# Nanobody mutations against an HxlR family regulator

The target was a bacterial transcriptional regulator of the HxlR family: MRGKDGTFTEPGHRLVTDHSHQSRGDLFDPACPTRQLLDRLGGKWTSMAVKVLGDEHPGEVRFAELKRRMPGISQKMLAQTLRSLERDSLVDRRVEPTSPPKVHYRLTELGESLTEPIAALRDWAERHMARIDAAGQAWDAVRQGSEPRADA

The starting binder was a nanobody (VHH): QLQLQESGPGLVKPSETLSLTCTVSGGSLSDEDYGWSWIRQPPGKGLEWIGHIEADGITFYNPSLENRVTISVDTSKNQFSLKLSSVTAADTAVYYCARQDLFNDDDDAFDYRGQGTLVTVSS

Here is the predicted structure of the unmutated complex.
Amino acid sequence: MRGKDGTFTEPGHRLVTDHSHQSRGDLFDPACPTRQLLDRLGGKWTSMAVKVLGDEHPGEVRFAELKRRMPGISQKMLAQTLRSLERDSLVDRRVEPTSPPKVHYRLTELGESLTEPIAALRDWAERHMARIDAAGQAWDAVRQGSEPRADA
Amino acid sequence: QLQLQESGPGLVKPSETLSLTCTVSGGSLSDEDYGWSWIRQPPGKGLEWIGHIEADGITFYNPSLENRVTISVDTSKNQFSLKLSSVTAADTAVYYCARQDLFNDDDDAFDYRGQGTLVTVSS
């Protein structure tokens, strides 16, 4: 059984699930773990929160400090991001019983393990996004009847 | 305008359960940005946070009190309540209900507070 590593079980132990029957049979399972993870990471705030918390791991971070380190995020958006991470067991929330109480956030062990995949995506983006942006600008300029400057 | 009002008996006998209700007007208990808190101030002492309940029903309690405390919500009446069991004279205090900004880390996190109600534990 391979429930811990997310790979398929051996053929004799495959779970029989009620996948919807599509015209091409068993094309792709919509509940594919990779698709589910990418949906969660597709929002920029989730990956930023994981990075900030990962930089401080195993230490804790207060809400106001998280907000300060994520420029442009609203209080409501940060709260929603953290609640989603807590729901998925990627972040722990601890309440210190002062008056008023102080709320602390940190990555769980599972959440900390997510920092490496996110870093790999960040590293790729740092190497290649300038080139991608330039290509898109050139594409847009041709479509609008403008020619990009040769040295821009 | 948001208002909070405590109600309940002002005198409770030792070993009994202290029971208070906070009625909220001008706001909703379902607002996920806020917690709904009970705090108290014993005579001559500072404020003590008892606990709070959040919009999803999850409660957080001061560990020093958690074995004796229950906070609950009645959404049909827009009220939340405190029950503190097995009271002693040490539980004599002014009790306040308050709205807690869950994301304000400063001392001003309780942005609205009731007038307070004195509860005396005495035989």

Residues are numbered sequentially along each chain, not by an antibody scheme. All structures and binding outcomes here were computed predictions, and none was measured experimentally.

The modelled site included target helices bearing Phe63, Gln75, Ala79 and Arg83, a strand bearing Arg93 and Val95, and a proline-rich loop from Pro97 to Pro101. The nanobody met the helices with CDR1 and CDR3, the strand mainly with CDR2, and the loop with CDR3 and its framework. Each mutant was made from and compared with the current lead, initially the starting design.

## F103E

Replacing Phe103 in CDR3 with glutamate was predicted to be damaging. The ring had rested against target Phe63, Gln75 and Ala79, whereas the mutant could not be placed reliably. A carboxylate was probably a poor match for this largely nonpolar patch.

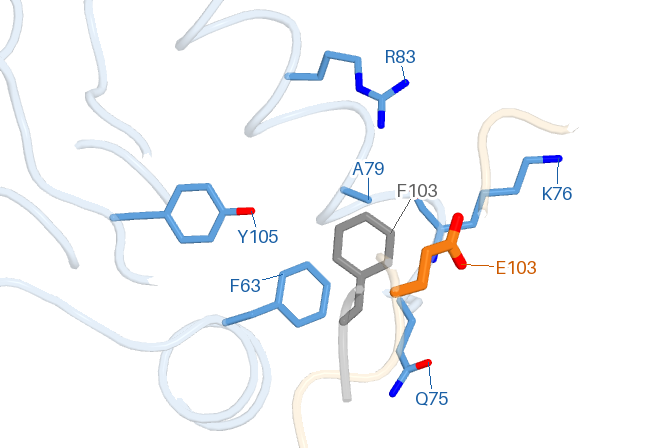
F103E, with the old side chain in gray, the new one in orange, and target residues including Phe63, Gln75 and Ala79 in blue. Dashes in these pictures mark polar contacts in a single prediction; the text counts only contacts that most of the models share.

## E54I

The CDR2 mutation E54I was also predicted to be damaging. Glu54 had formed a salt bridge with target Arg93, which isoleucine cannot do. The mutant's binding mode was uncertain, but the missing charge pair was a likely cause.

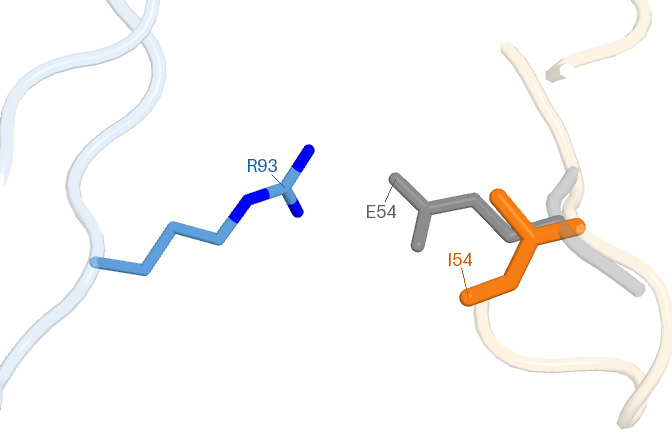
E54I beside target Arg93, with the mutant laid onto the earlier design's pose.

## Q100M

Methionine in place of CDR3 Gln100 was predicted to be advantageous, and this mutant became the current lead. Both side chains lay against target Pro101, so the gain involved no new partner. Methionine is similar in length but lacks the polar amide, and may have better suited the hydrocarbon ring of proline.

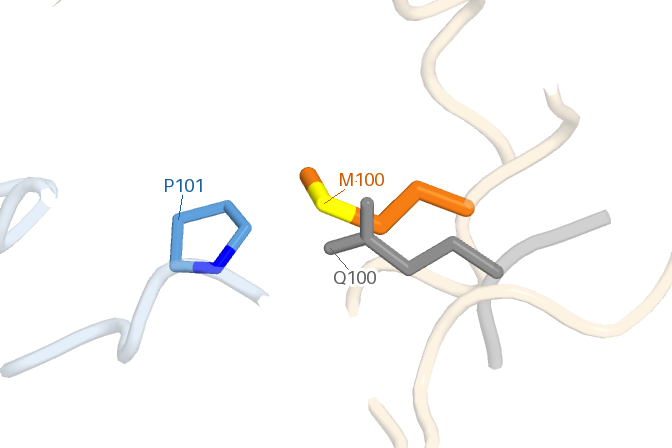
Q100M next to target Pro101.

## F60R

Changing Phe60 in CDR2 to arginine was predicted to be damaging. In the current lead, the ring covered target Val95 on the strand, and no dependable complex emerged for the mutant. A charged group presumably made a poor substitute in this hydrophobic contact.

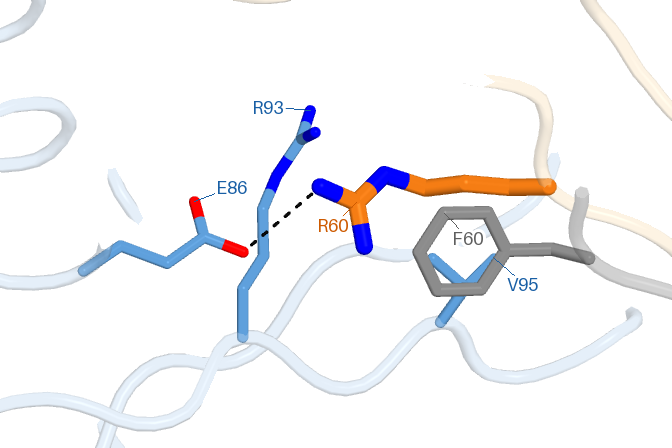
F60R with target Glu86, Arg93 and Val95.

## L102G

The prediction for L102G, in CDR3, was severely damaging. Leu102 had only grazed target Arg93 and Val103, yet the glycine mutant had no clear placement. Such light contacts did not explain the size of the loss. Glycine may have loosened the loop that presents the binder's neighbouring Phe103.

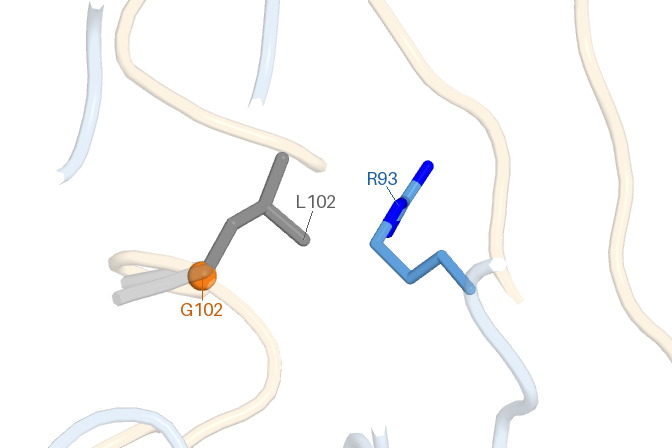
L102G near target Arg93, with the mutant superimposed on the earlier pose.

## F110V

Valine at CDR3 position 110 was predicted to be strongly damaging. Phe110 had sat against target Pro100 and Pro101, and the mutant could not be docked with confidence. Aromatic faces pair well with proline rings, and a short, branched valine probably could not supply the same surface.

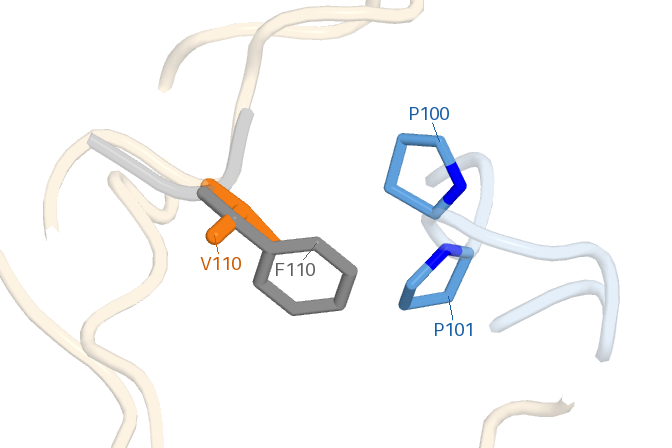
F110V with target Pro100 and Pro101, the mutant overlaid on the earlier pose.

## L102I

Exchanging CDR3 Leu102 for isoleucine was predicted to be damaging. Leucine's glancing contacts with target Arg93 and Val103 gave way to an uncertain binding mode. Because the two isomers share size and hydrophobicity, shape was the likelier issue: branching next to the backbone may have disturbed the loop.

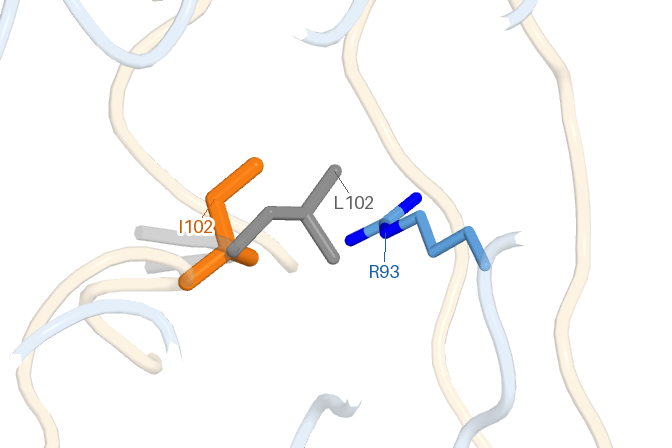
L102I alongside target Arg93.

## D108L

D108L, in CDR3, was predicted to be damaging. Asp108 had no consistent target partner, while Leu108 lay against target Pro101 and Val103 and made a backbone-to-backbone hydrogen bond with Pro101. These added contacts did not explain the result. Aspartate may have supported the loop's shape, or contributed useful negative charge near an arginine-rich site.

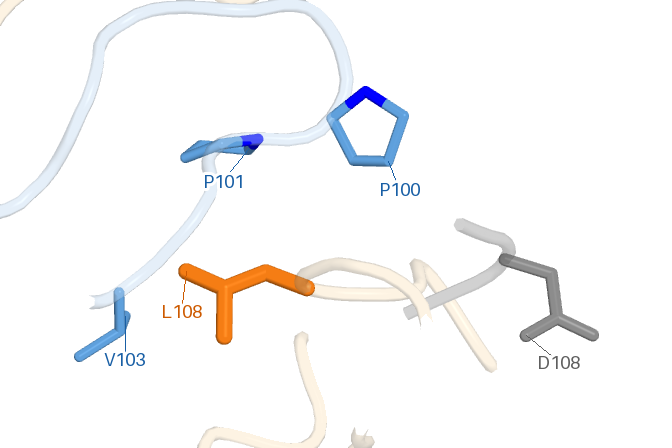
D108L with target Pro100, Pro101 and Val103, the old binder laid onto the new pose.

## E54D

Shortening CDR2 Glu54 to aspartate was predicted to be severely damaging. Glutamate had paired with target Arg93, and although the charge was retained, the mutant found no convincing position on the target. Together with E54I, this suggested that the salt bridge depended on both glutamate's charge and its reach.

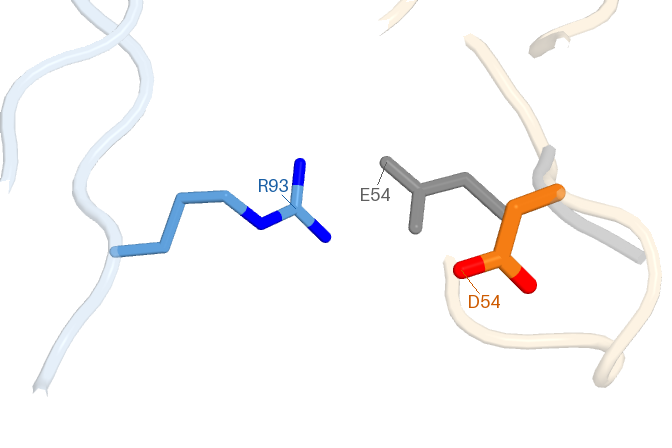
E54D beside target Arg93, with the mutant superimposed on the earlier pose.

## F103Y

Tyrosine in place of CDR3 Phe103 was predicted to be advantageous, and it joined Q100M in the current lead. Phenylalanine had contacted target Phe63 and Ala79 in the preceding lead. Tyrosine kept both, also met Gln75, and hydrogen-bonded to Arg83. Its hydroxyl apparently added a polar anchor without sacrificing the ring's packing.

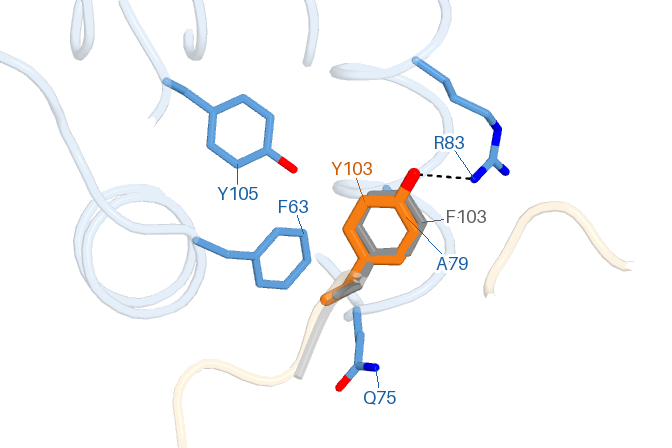
F103Y among target Phe63, Gln75, Ala79, Arg83 and Tyr105.

## I58R

The CDR2 mutation I58R was predicted to be advantageous and was carried into the current lead. Ile58 had made no lasting contact, whereas Arg58 formed a salt bridge with target Glu86. That pairing seemingly outweighed two possible costs: the new positive charge lay near target Arg93, and the binder's framework Trp49 lost contact with target Val95.

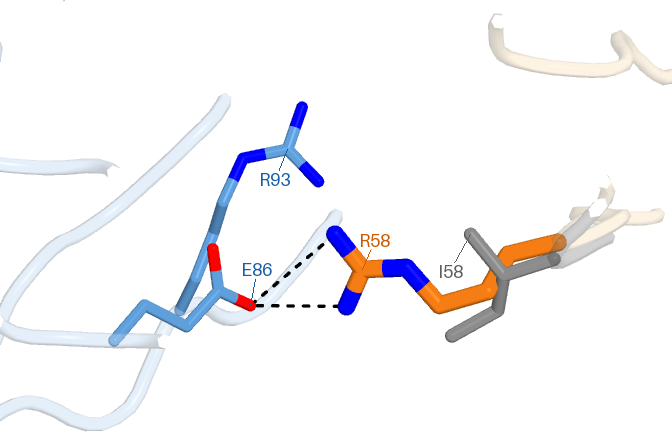
I58R with target Glu86 and Arg93.

## L102E

Glutamate at CDR3 position 102 was predicted to be tolerated, with essentially no change, so the current lead kept leucine. A backbone hydrogen bond from Glu102 to target Arg93 replaced leucine's faint contacts.

Nearby, the binder's Tyr103 moved its hydrogen bond from target Arg83 to Glu86 and traded packing against Gln75 for Leu82 and Arg83. The binder's Asp105 lost its backbone hydrogen bond to target Arg62. These gains and losses may have cancelled out.

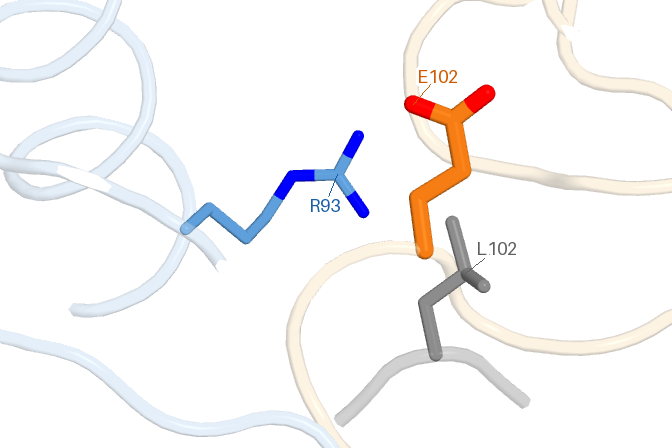
L102E next to target Arg93.

## D33G

Removing the side chain of CDR1 Asp33 was predicted to be damaging. This aspartate, paired with target Lys76 at the start, formed a salt bridge with target Arg83 in the current lead. Glycine made no stable contact, and the binder's Tyr103 also lost its hydrogen bond to Arg83. Asp33 may therefore have helped hold the arginine in position for the tyrosine.

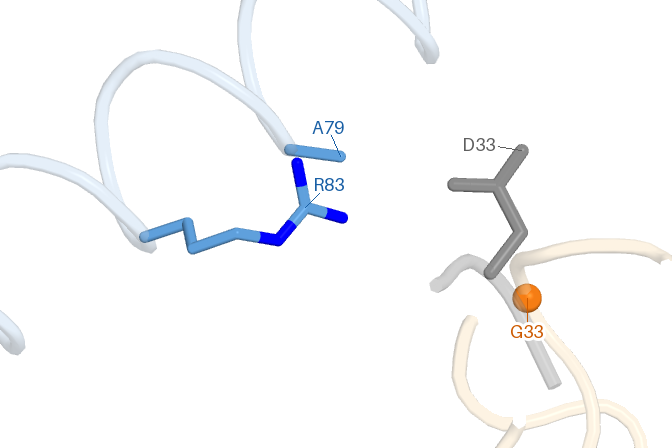
D33G with target Ala79 and Arg83.

## L102F

Phenylalanine at CDR3 position 102 was predicted to be highly damaging. Where leucine had brushed target Arg93 and Val103, the ring brushed only Arg93, and the binder's Asp105 lost its packing against target Phe63. The extra bulk may have displaced the loop. Across the substitutions here, a medium-sized side chain without a branch beside the backbone, as in leucine or glutamate, seemed to fit best.

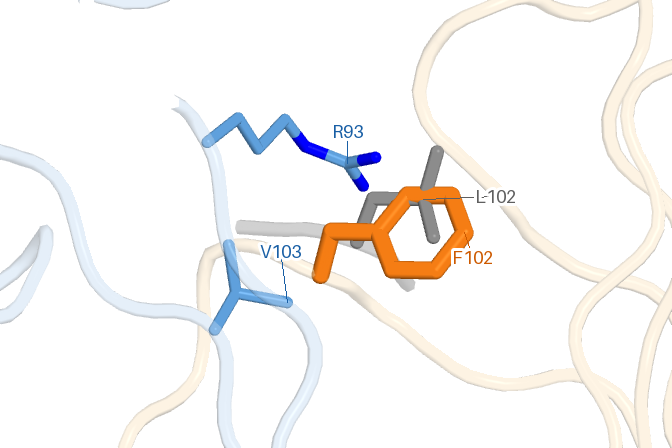
L102F near target Arg93 and Val103.

## Y103D

The CDR3 mutation Y103D was predicted to be severely damaging. Aspartate still touched target Phe63 and Gln75 but lost tyrosine's contact with Ala79 and its hydrogen bond to Arg83. As with F103E, an acid apparently could not replace the aromatic surface, even with an arginine nearby.

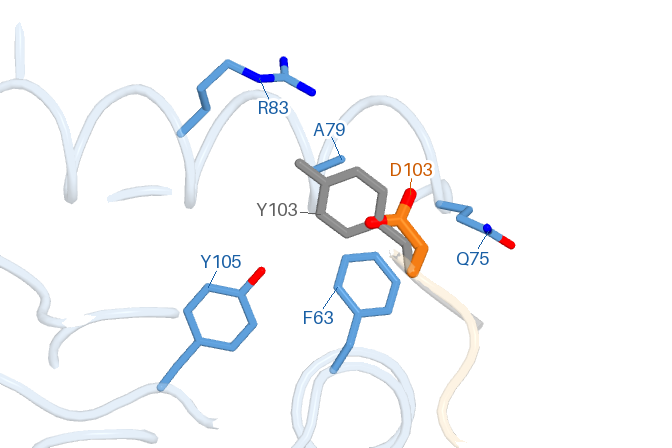
Y103D among target Phe63, Gln75, Ala79, Arg83 and Tyr105.

## R58H

Histidine in place of CDR2 Arg58 was predicted to be strongly damaging. The salt bridge with target Glu86 disappeared, and His58 found no regular partner. Shorter and mostly neutral, histidine probably lacked the necessary reach and charge, as the original isoleucine had.

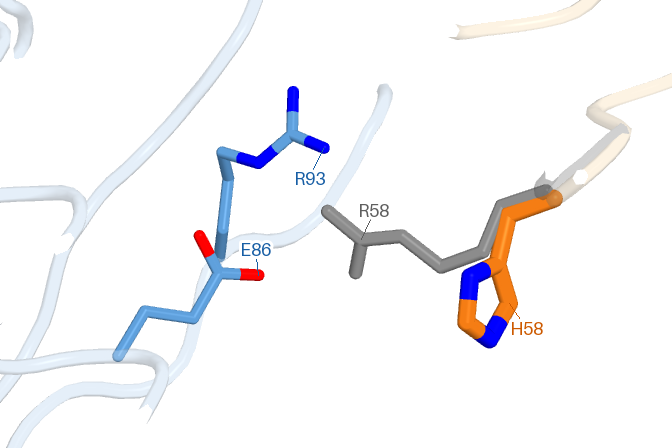
R58H with target Glu86 and Arg93.

## I58R, Q100M and F103Y together

The best design overall carried these three mutations: QLQLQESGPGLVKPSETLSLTCTVSGGSLSDEDYGWSWIRQPPGKGLEWIGHIEADGRTFYNPSLENRVTISVDTSKNQFSLKLSSVTAADTAVYYCARMDLYNDDDDAFDYRGQGTLVTVSS

Its predicted binding was far better than the starting design's, although the interface was modelled with only moderate confidence.

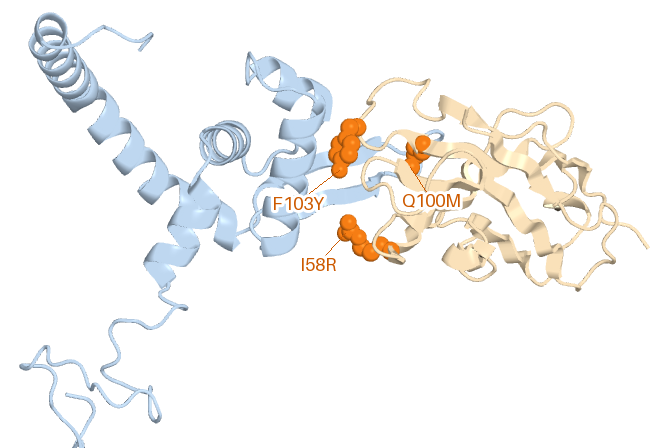
The whole final complex, with the target in pale blue, the binder in pale orange, and the I58R, Q100M and F103Y side chains as orange spheres.

## What this target wants from a binder

The predictions favored aromatic or nonpolar side chains on three target patches: binder Tyr103 against Phe63 and Ala79, with a hydrogen bond to Arg83; binder Met100 and Phe110 against the proline-rich loop; and binder Phe60 against Val95.

They also favored complementary charges with enough reach: binder Asp33 for target Arg83, Glu54 for target Arg93, and Arg58 for target Glu86. The binder's Glu32 and Asp105 formed further salt bridges, to target Arg83 and Arg62 respectively, and its Trp49, Pro63 and Ala109 lined the target loop, but none of these was varied.

The predictions disfavored acids at binder position 103, arginine at 60, valine at 110, and shortening or neutralizing the tested salt-bridge partners. CDR3 positions with little target contact also mattered: position 102 did best with leucine or glutamate, and Asp108 was preferred to a leucine that touched more of the target.